# Nanobody design against a nuclear transport factor 2 family protein

The target is a nuclear transport factor 2 family protein from Sandaracinus amylolyticus.

Target sequence: MADSSNRWSAAGGISIGMHTNDPRRALVTEAFARAAEGDFERFFAMMSDDCRWTISGTSRFSRSFATKPVILEQLIAPLRSRIEGAMRIAASRVIADGELVVVEARGDNVTKKGARYDNQYCFVMRFEGERVAEITEYVDTALVDRVFG

Starting nanobody, numbered sequentially along the chain: QVQLVESGGGSVQAGGSLRLSCAASGQTSGINAFGWFRQAPGKEREGVAALLTFFGDTYYADSVKGRFTVSLDNAKNTVYLQMNSLKPEDTALYYCAADRTGTTEVLLPERYDYWGQGTQVTVSA

Structure prediction before any mutation:
């Protein structure tokens, strides 16, 4: 099927539009719809086994985790264990261009110690085929430091 | 490259306490885990305790749980092993190790790429 939804796409290869038929954009949009309700199973299912997740910046929390098992055990599970109830992250914008899907999102969370943790995220997800091979997370590291530092 | 230097070993009577230190230097910002390992004569090196640096989660071998505590001073890049209620079977050469690459097996020696030279702990009856 031809992708007629990109007719207003920006010059330079950046595609911005609501009518993109890119199946990776659809996968990410559905995954974040579920994550907003506390269900990250589709998000994790998109990750390749050798996925790399980088938290950008120079904070003590900024680093890289490689592979999917390490990400799940050393980033995700420890974070989830500190959140009251199910962890929730809702996307406000999903942009696809080539192999990249960029997500702007906001958390809606309280820690088990009672602090609000409503971070603001930009996830740059690089696909290889239908799987995410890299995730670069841009986040308010000052909030991370205040809540978890 | 990461360099690890252990200290604090020594001799103590059963029931006593010792605190081991491991000072890390070099490219320490990417370390995902620190581990303490030990090797008694005639035995294989075994995991004792580990600390994941992201949130400070700790893991312990069953044989030391409740007696040993691992901790990290981020400002000094120094990891500690507080050993209480020591037993003769805790006698071993204790090693500090660091991991930058990650694995799910935090108490397995093969996970760790950087190792100190070890410090001896001897617990007499």
């Amino acid at each position: 099927m031809a992708d007629s939804s990109n007719r207003w796409s920006a010059a330079g290869g950046i595609s911005i539009g609501m009518h993109t038929n890119d199946p990776r954009r659809a996968l990410v949009t559905e995954a974040f719809a579920r994550a907003a309700e506390g269900d990250f199973e589709r998000f994790f299912a998109m990750m390749s086994d050798d996925c790399r997740w980088t938290i950008s910046g120079t904070s003590r929390f900024s680093r890289s985790f490689a592979t999917k098992p390490v990400i799940l055990e050393q980033l995700i599970a420890p974070l989830r264990s500190r959140i009251e109830g199910a962890m929730r992250i809702a996307a406000s914008r999903v942009i696809a261009d080539g192999e990249l899907v960029v997500v702007e999102a906001r958390g809606d969370n309280v820690t088990k110690k009672g602090a609000r943790y409503d971070n603001q995220y930009c996830f740059v997800m690089r696909f290889e085929g239908e799987r995410v091979a890299e995730i670069t997370e841009y986040v308010d590291t000052a909030l991370v430091d205040r809540v978890f530092g | 490259q990461v360099q690890l230097v252990e200290s604090g070993g020594g001799s103590v009577q059963a029931g006593g306490s010792l605190r081991l230190s491991c000072a890390a230097s070099g490219q320490t910002s990417g370390i995902n885990a620190f581990g303490w390992f030990r090797q008694a004569p005639g035995k294989e090196r075994e995991g004792v305790a580990a600390l994941l640096t992201f949130f400070g989660d700790t893991y312990y071998a069953d044989s030391v749980k409740g007696r040993f505590t691992v901790s990290l001073d981020n400002a000094k890049n120094t990891v500690y092993l507080q050993m209480n209620s020591l037993k003769p079977e805790d006698t071993a050469l204790y090693y500090c190790a660091a991991d930058r690459t990650g694995t799910t097996e935090v108490l397995l020696p093969e996970r760790y790429d950087y190792w100190g030279q070890g410090t001896q702990v001897t617990v007499s009856a």

All structures and binding outcomes here are computed, not measured, and reflect how a structure prediction model rates each variant's interface.

## Arginine in place of Ser29, glutamate in place of Thr101

The first candidate has arginine in place of Ser29 in CDR1 and glutamate in place of Thr101 in CDR3. The result is a predicted gain over the starting design, and it becomes the incumbent.

Ser29 has no stable contact, whereas the longer arginine reaches the target's Thr58. Thr101 only grazes the target's Ala66, while the glutamate makes a backbone-to-backbone hydrogen bond with it and a salt bridge with the target's Arg52. Binder Phe55 loses its backbone hydrogen bond to target Arg82. The added reach and charge pairing plausibly outweigh that loss, though neither change can be credited alone.

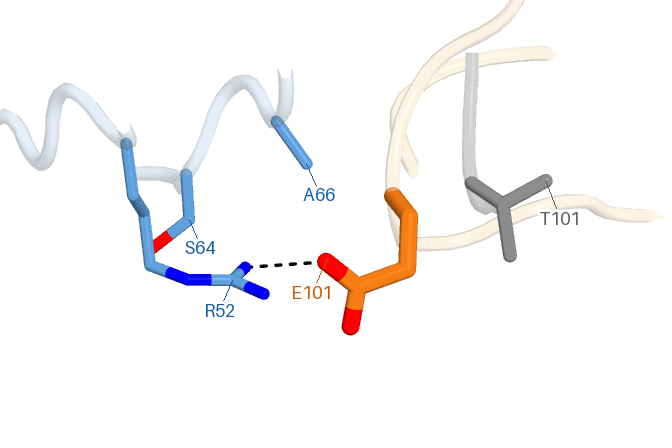
Glutamate in place of Thr101 near target Arg52, Ser64 and Ala66, with the old side chain gray, the new one orange and target residues blue. These views use one predicted model apiece and draw its polar contacts as dashes; only those that persist from model to model count as bonds in the text.

## Arginine in place of Asn32

With arginine in place of Asn32 in CDR1, the modelled interaction gets much weaker, and the incumbent stays.

Asn32 hydrogen-bonds to the target's Arg63 and the backbone of its Ser64; arginine keeps only the latter bond. Binder residues 54 and 55 gain backbone hydrogen bonds, but Arg29 and Glu101 lose their recently added contacts. A long, positive side chain beside target Arg63 probably fits poorly and shifts the neighboring loops.

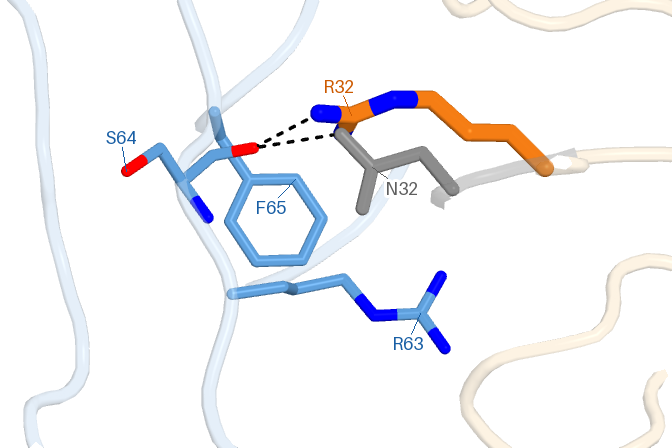
Arginine in place of Asn32, with target Arg63, Ser64 and Phe65.

## Tyrosine in place of Phe55, asparagine in place of Asp57

This candidate puts tyrosine in place of Phe55 and asparagine in place of Asp57, both in CDR2. The predicted loss is large, and both changes are dropped.

In the incumbent, Phe55 lies against the target's Phe61, Pro78, Leu79, Arg82 and Phe148, and Asp57 forms a salt bridge with that same arginine. The candidate cannot be placed reliably on the target, so there are no new contacts to read. Adding a hydroxyl to a mostly hydrophobic site and removing a paired charge could each be costly.

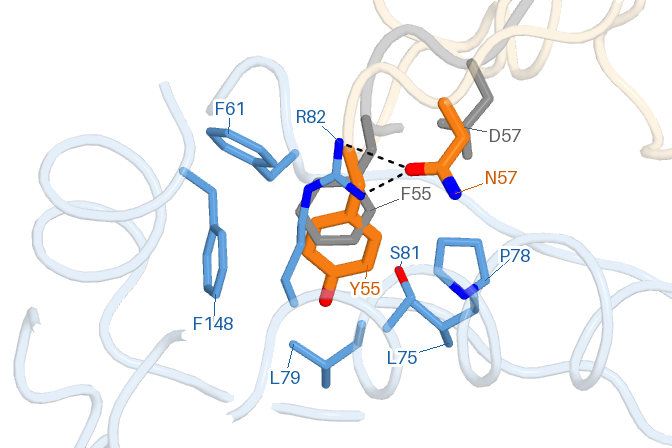
Tyrosine in place of Phe55 and asparagine in place of Asp57, with target residues including Phe61, Pro78, Leu79, Arg82 and Phe148.

## Tyrosine in place of Glu101, lysine in place of Thr104

CDR3 takes tyrosine in place of Glu101 and lysine in place of Thr104. The predicted effect is negative, so the incumbent is kept.

Tyrosine rests on the target's Phe65 and Ala66 but gives up the glutamate's salt bridge and backbone bond. Thr104 sits against the target's helical Pro69, Val70 and Glu73, where lysine finds no lasting contact. The backbone bond to target Gln74 moves from binder Thr103 to Gly102, and binder Leu52 loses touch with that glutamine. The new packing seems a poor trade, but the cost cannot be divided between the changes.

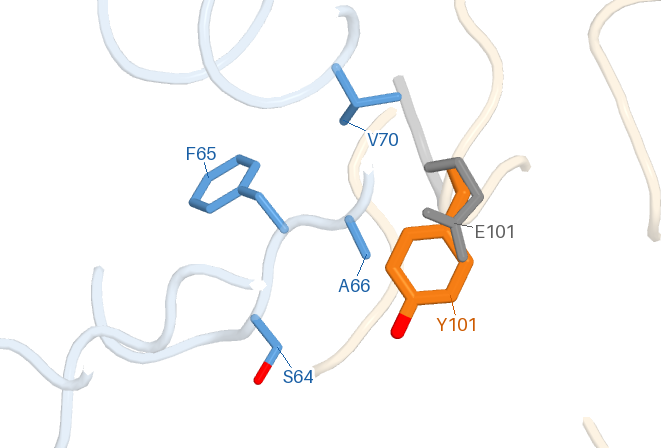
Tyrosine in place of Glu101 near target Ser64, Phe65, Ala66 and Val70, with the old binder laid onto the new pose.

## Glutamate in place of Phe54

Glutamate in place of Phe54 in CDR2 brings a large predicted loss and is not carried forward.

The phenylalanine nestles among the target's Ile55, Phe61, Arg63, Phe65 and Leu75. With glutamate, the model finds no trustworthy arrangement of the complex. Despite the nearby arginine, this patch is largely nonpolar, and burying a carboxylate there would probably cost much more than it returns.

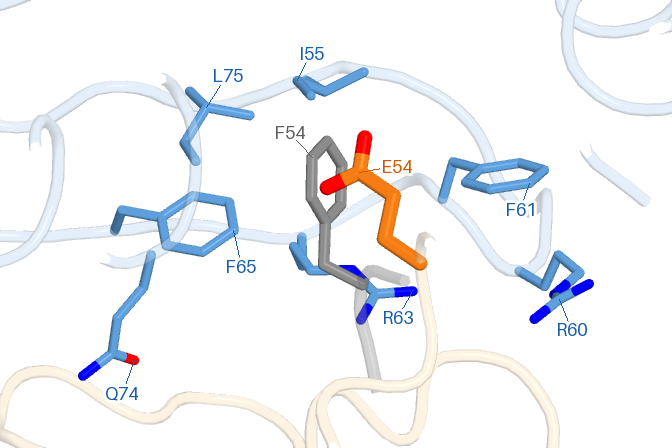
Glutamate in place of Phe54, with target residues including Ile55, Phe61, Arg63, Phe65 and Leu75.

## Leucine in place of Phe55

Leucine in place of Phe55 makes the modelled interaction stronger, and this candidate becomes the incumbent.

Leucine touches the same target residues as the ring did: Phe61, Pro78, Leu79, Arg82 and Phe148. The backbone hydrogen bond to Arg82 returns, and binder Phe54 gains one to target Arg60. In exchange, Phe54 leaves target Ile55, and binder Glu101 loses its backbone bond to target Ala66. The smaller side chain may let CDR2 settle into a better position while still covering the hydrophobic surface.

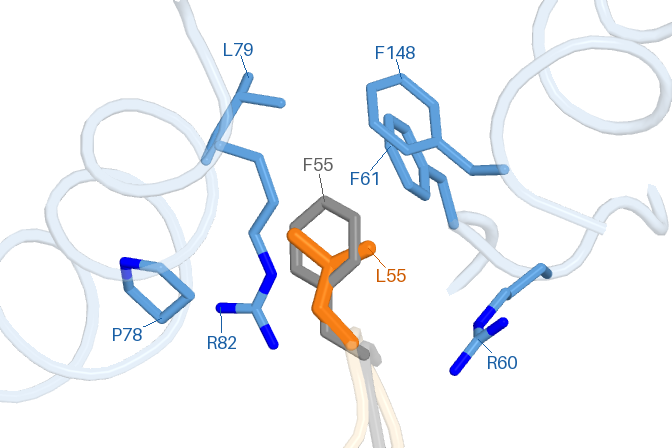
Leucine in place of Phe55, with target Arg60, Phe61, Pro78, Leu79, Arg82 and Phe148.

## Isoleucine in place of Asp99

For isoleucine in place of Asp99 in CDR3, the predicted effect is positive. The candidate takes over as the incumbent.

Neither side chain holds a contact with the target. The only addition is a hydrogen bond from binder Arg29 to the backbone of target Thr58. An indirect effect on loop shape is possible, but the contacts do not settle the cause.

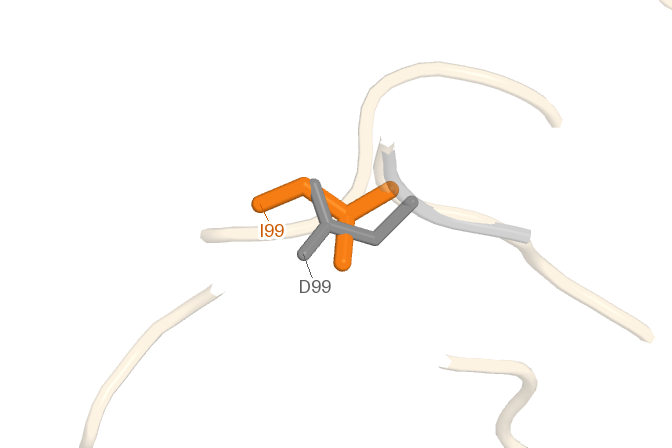
Isoleucine in place of Asp99, with no target residue close enough to be drawn.

## Asparagine in place of Asp57

Asparagine in place of Asp57, this time alone, gives a predicted loss, and the incumbent keeps its aspartate.

Both residues lie against the target's Pro78, but the salt bridge with its Arg82 becomes an ordinary hydrogen bond. Because the side chains are nearly the same shape, the negative charge is probably what matters.

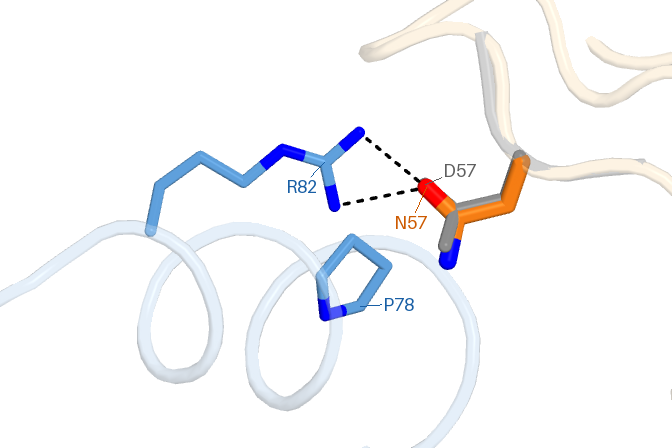
Asparagine in place of Asp57, with target Pro78 and Arg82.

## Tryptophan in place of Gly30, leucine in place of Phe54

Here CDR1 has tryptophan in place of Gly30 and CDR2 has leucine in place of Phe54. The modelled interaction gets weaker, and neither change is kept.

Gly30 brushes the target's Arg63, while tryptophan, for all its size, makes no consistent contact. Leucine retains the backbone bond to target Arg60 and the packing with Phe61, Arg63 and Leu75, but misses Phe65 and Pro78. Binder Arg29 also loses its hydrogen bond to target Thr58. An underfilled patch and a disturbed CDR1 are both plausible causes.

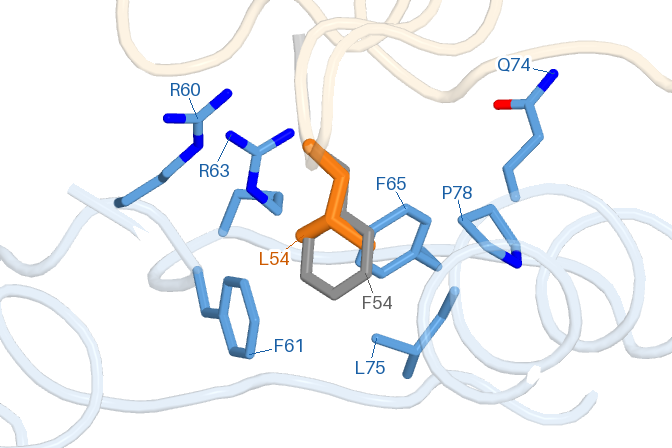
Leucine in place of Phe54, with target residues including Phe61, Arg63, Phe65, Leu75 and Pro78.

## Isoleucine in place of Leu55

A large predicted loss follows from isoleucine in place of the binder's Leu55, so leucine stays.

Isoleucine keeps all of leucine's target partners and even adds a backbone hydrogen bond to Arg60, while binder Asn32 loses its packing against target Phe65. These differences do not explain so steep a drop. Isoleucine branches closer to the backbone, which may strain the loop or fit the site less well.

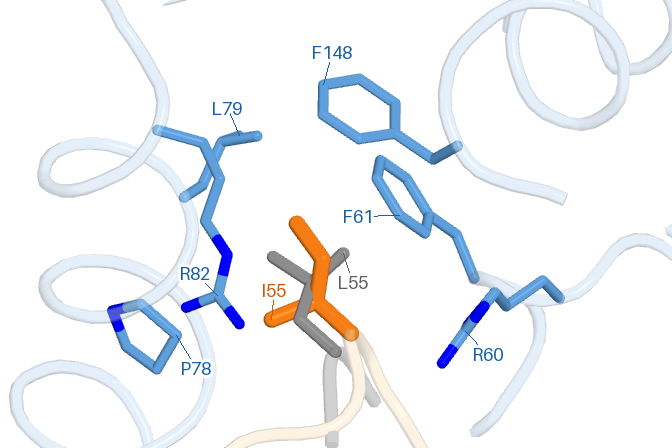
Isoleucine in place of Leu55, with target Arg60, Phe61, Pro78, Leu79, Arg82 and Phe148.

## Isoleucine in place of Thr53

Isoleucine in place of Thr53 in CDR2 has a negative predicted effect and leaves the incumbent standing.

Threonine hydrogen-bonds to the target's Arg63, whereas isoleucine, lacking a hydroxyl, can only lean against it. Binder Ile31 gains a backbone bond to that arginine, but binder Arg29, Asn32 and Phe54 each lose an interaction. Target Arg63 appears to need a polar partner here.

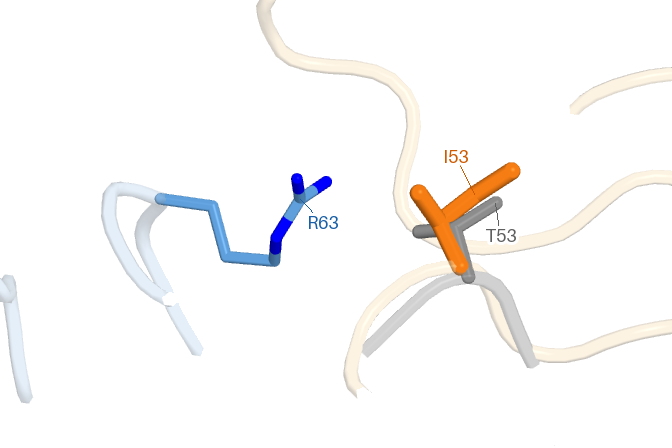
Isoleucine in place of Thr53, with target Arg63.

## Valine in place of Phe54

With valine in place of Phe54, the modelled interaction weakens, and the change is set aside.

Valine preserves the backbone bond to the target's Arg60 and still touches Phe61, Arg63 and Phe65, but it falls short of the helical Leu75 and Pro78. Hydrophobic character alone seems insufficient, since the larger ring spans both the target's strand and its helix.

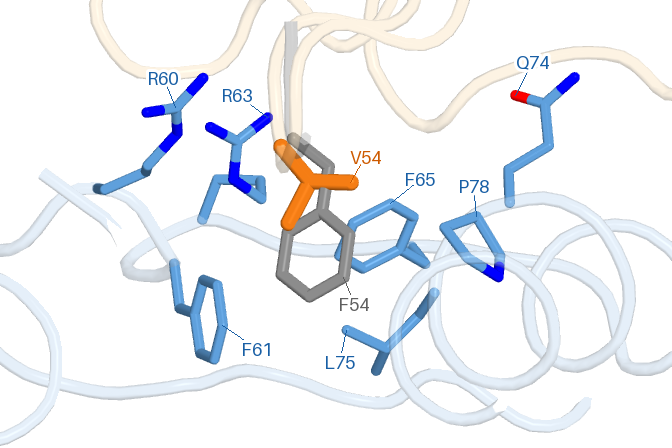
Valine in place of Phe54, with target residues including Phe61, Arg63, Phe65, Leu75 and Pro78.

## Isoleucine in place of Leu55, tyrosine in place of Val106

This candidate combines isoleucine in place of Leu55 with tyrosine in place of Val106 in CDR3. It shows a large predicted loss, and the incumbent is unchanged.

Isoleucine again matches leucine's contacts. Tyrosine packs against and hydrogen-bonds to the target's Gln74, which valine hardly reaches. However, binder Asn32 lets go of target Ser64 and Phe65, and binder Glu101 loses its salt bridge. Isoleucine alone already gives a large predicted loss, so the tyrosine fails to rescue it, but its own effect is unknown.

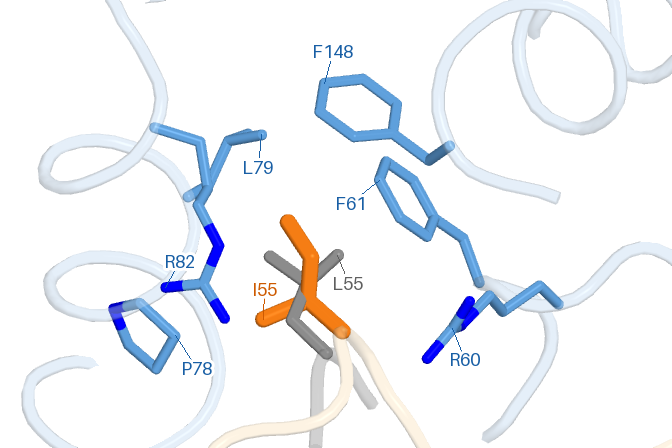
Isoleucine in place of Leu55, with target Arg60, Phe61, Pro78, Leu79, Arg82 and Phe148.

## Glutamine in place of Phe54, aspartate in place of Thr104

Glutamine in place of Phe54, together with aspartate in place of Thr104, makes the modelled interaction far weaker. Both changes are discarded.

No dependable binding geometry emerges. Glutamine puts a polar group where the ring meets the target's hydrophobic patch, and aspartate brings a negative charge to a position beside target Glu73. Either could be responsible, although the result resembles that of glutamate alone at position 54.

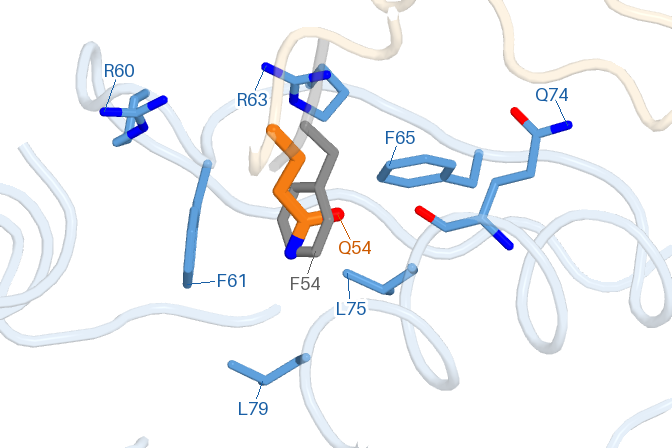
Glutamine in place of Phe54, with target residues including Phe61, Arg63, Phe65 and Leu75.

## Phenylalanine in place of Ile31

Phenylalanine in place of Ile31 in CDR1 leaves predicted binding about the same, and the incumbent is retained.

Both side chains only skim the target's Arg63, though binder Glu101 picks up packing against target Ala66. The position seems too peripheral for a larger hydrophobic group to matter.

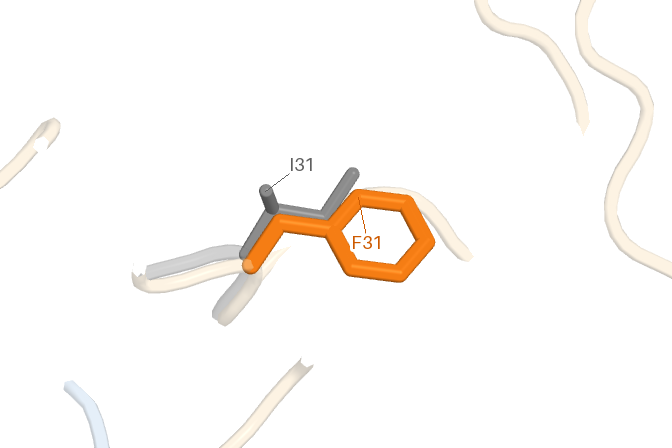
Phenylalanine in place of Ile31, with no target residue close enough to be drawn.

## The final design and what the target favors

The best design has arginine in place of Ser29, leucine in place of Phe55, isoleucine in place of Asp99 and glutamate in place of Thr101. Its predicted gain over the start is large, and its interface is modelled with confidence.

Final sequence: QVQLVESGGGSVQAGGSLRLSCAASGQTRGINAFGWFRQAPGKEREGVAALLTFLGDTYYADSVKGRFTVSLDNAKNTVYLQMNSLKPEDTALYYCAAIREGTTEVLLPERYDYWGQGTQVTVSA

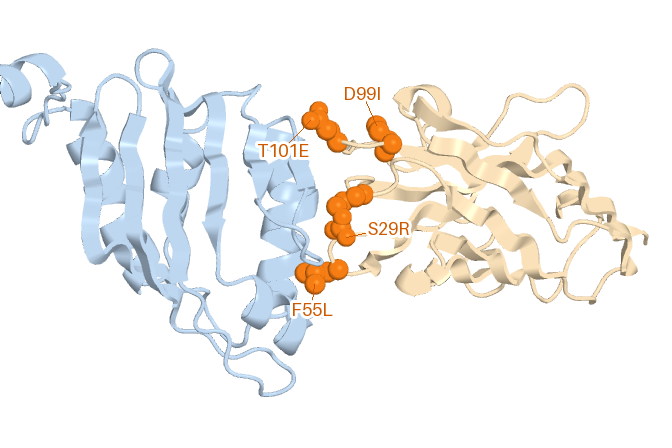
The whole final complex, with the target pale blue, the binder pale orange and side chains that differ from the start as orange spheres.

The predictions favor a hydrophobic core in CDR2. Binder position 54 does best with phenylalanine, spanning the target's Phe61, Arg63, Phe65, Leu75 and Pro78. Position 55 does best with leucine, against the target's Phe61, Pro78, Leu79, Arg82 and Phe148.

Around this core, they favor polar partners for the target's arginines: binder Asp57 for Arg82, Asn32 and Thr53 for Arg63, and Glu101 for Arg52. Glu101 is supported only jointly with binder Arg29, which reaches target Thr58. Binder Leu52, Thr103 and Thr104 cover the target helix from Pro69 to Gln74, and isoleucine is preferred to aspartate at position 99 without touching the target.

The predictions argue against small or polar side chains at binder position 54, isoleucine at 55, arginine at 32, and losing the hydroxyl at 53 or the charge at 57.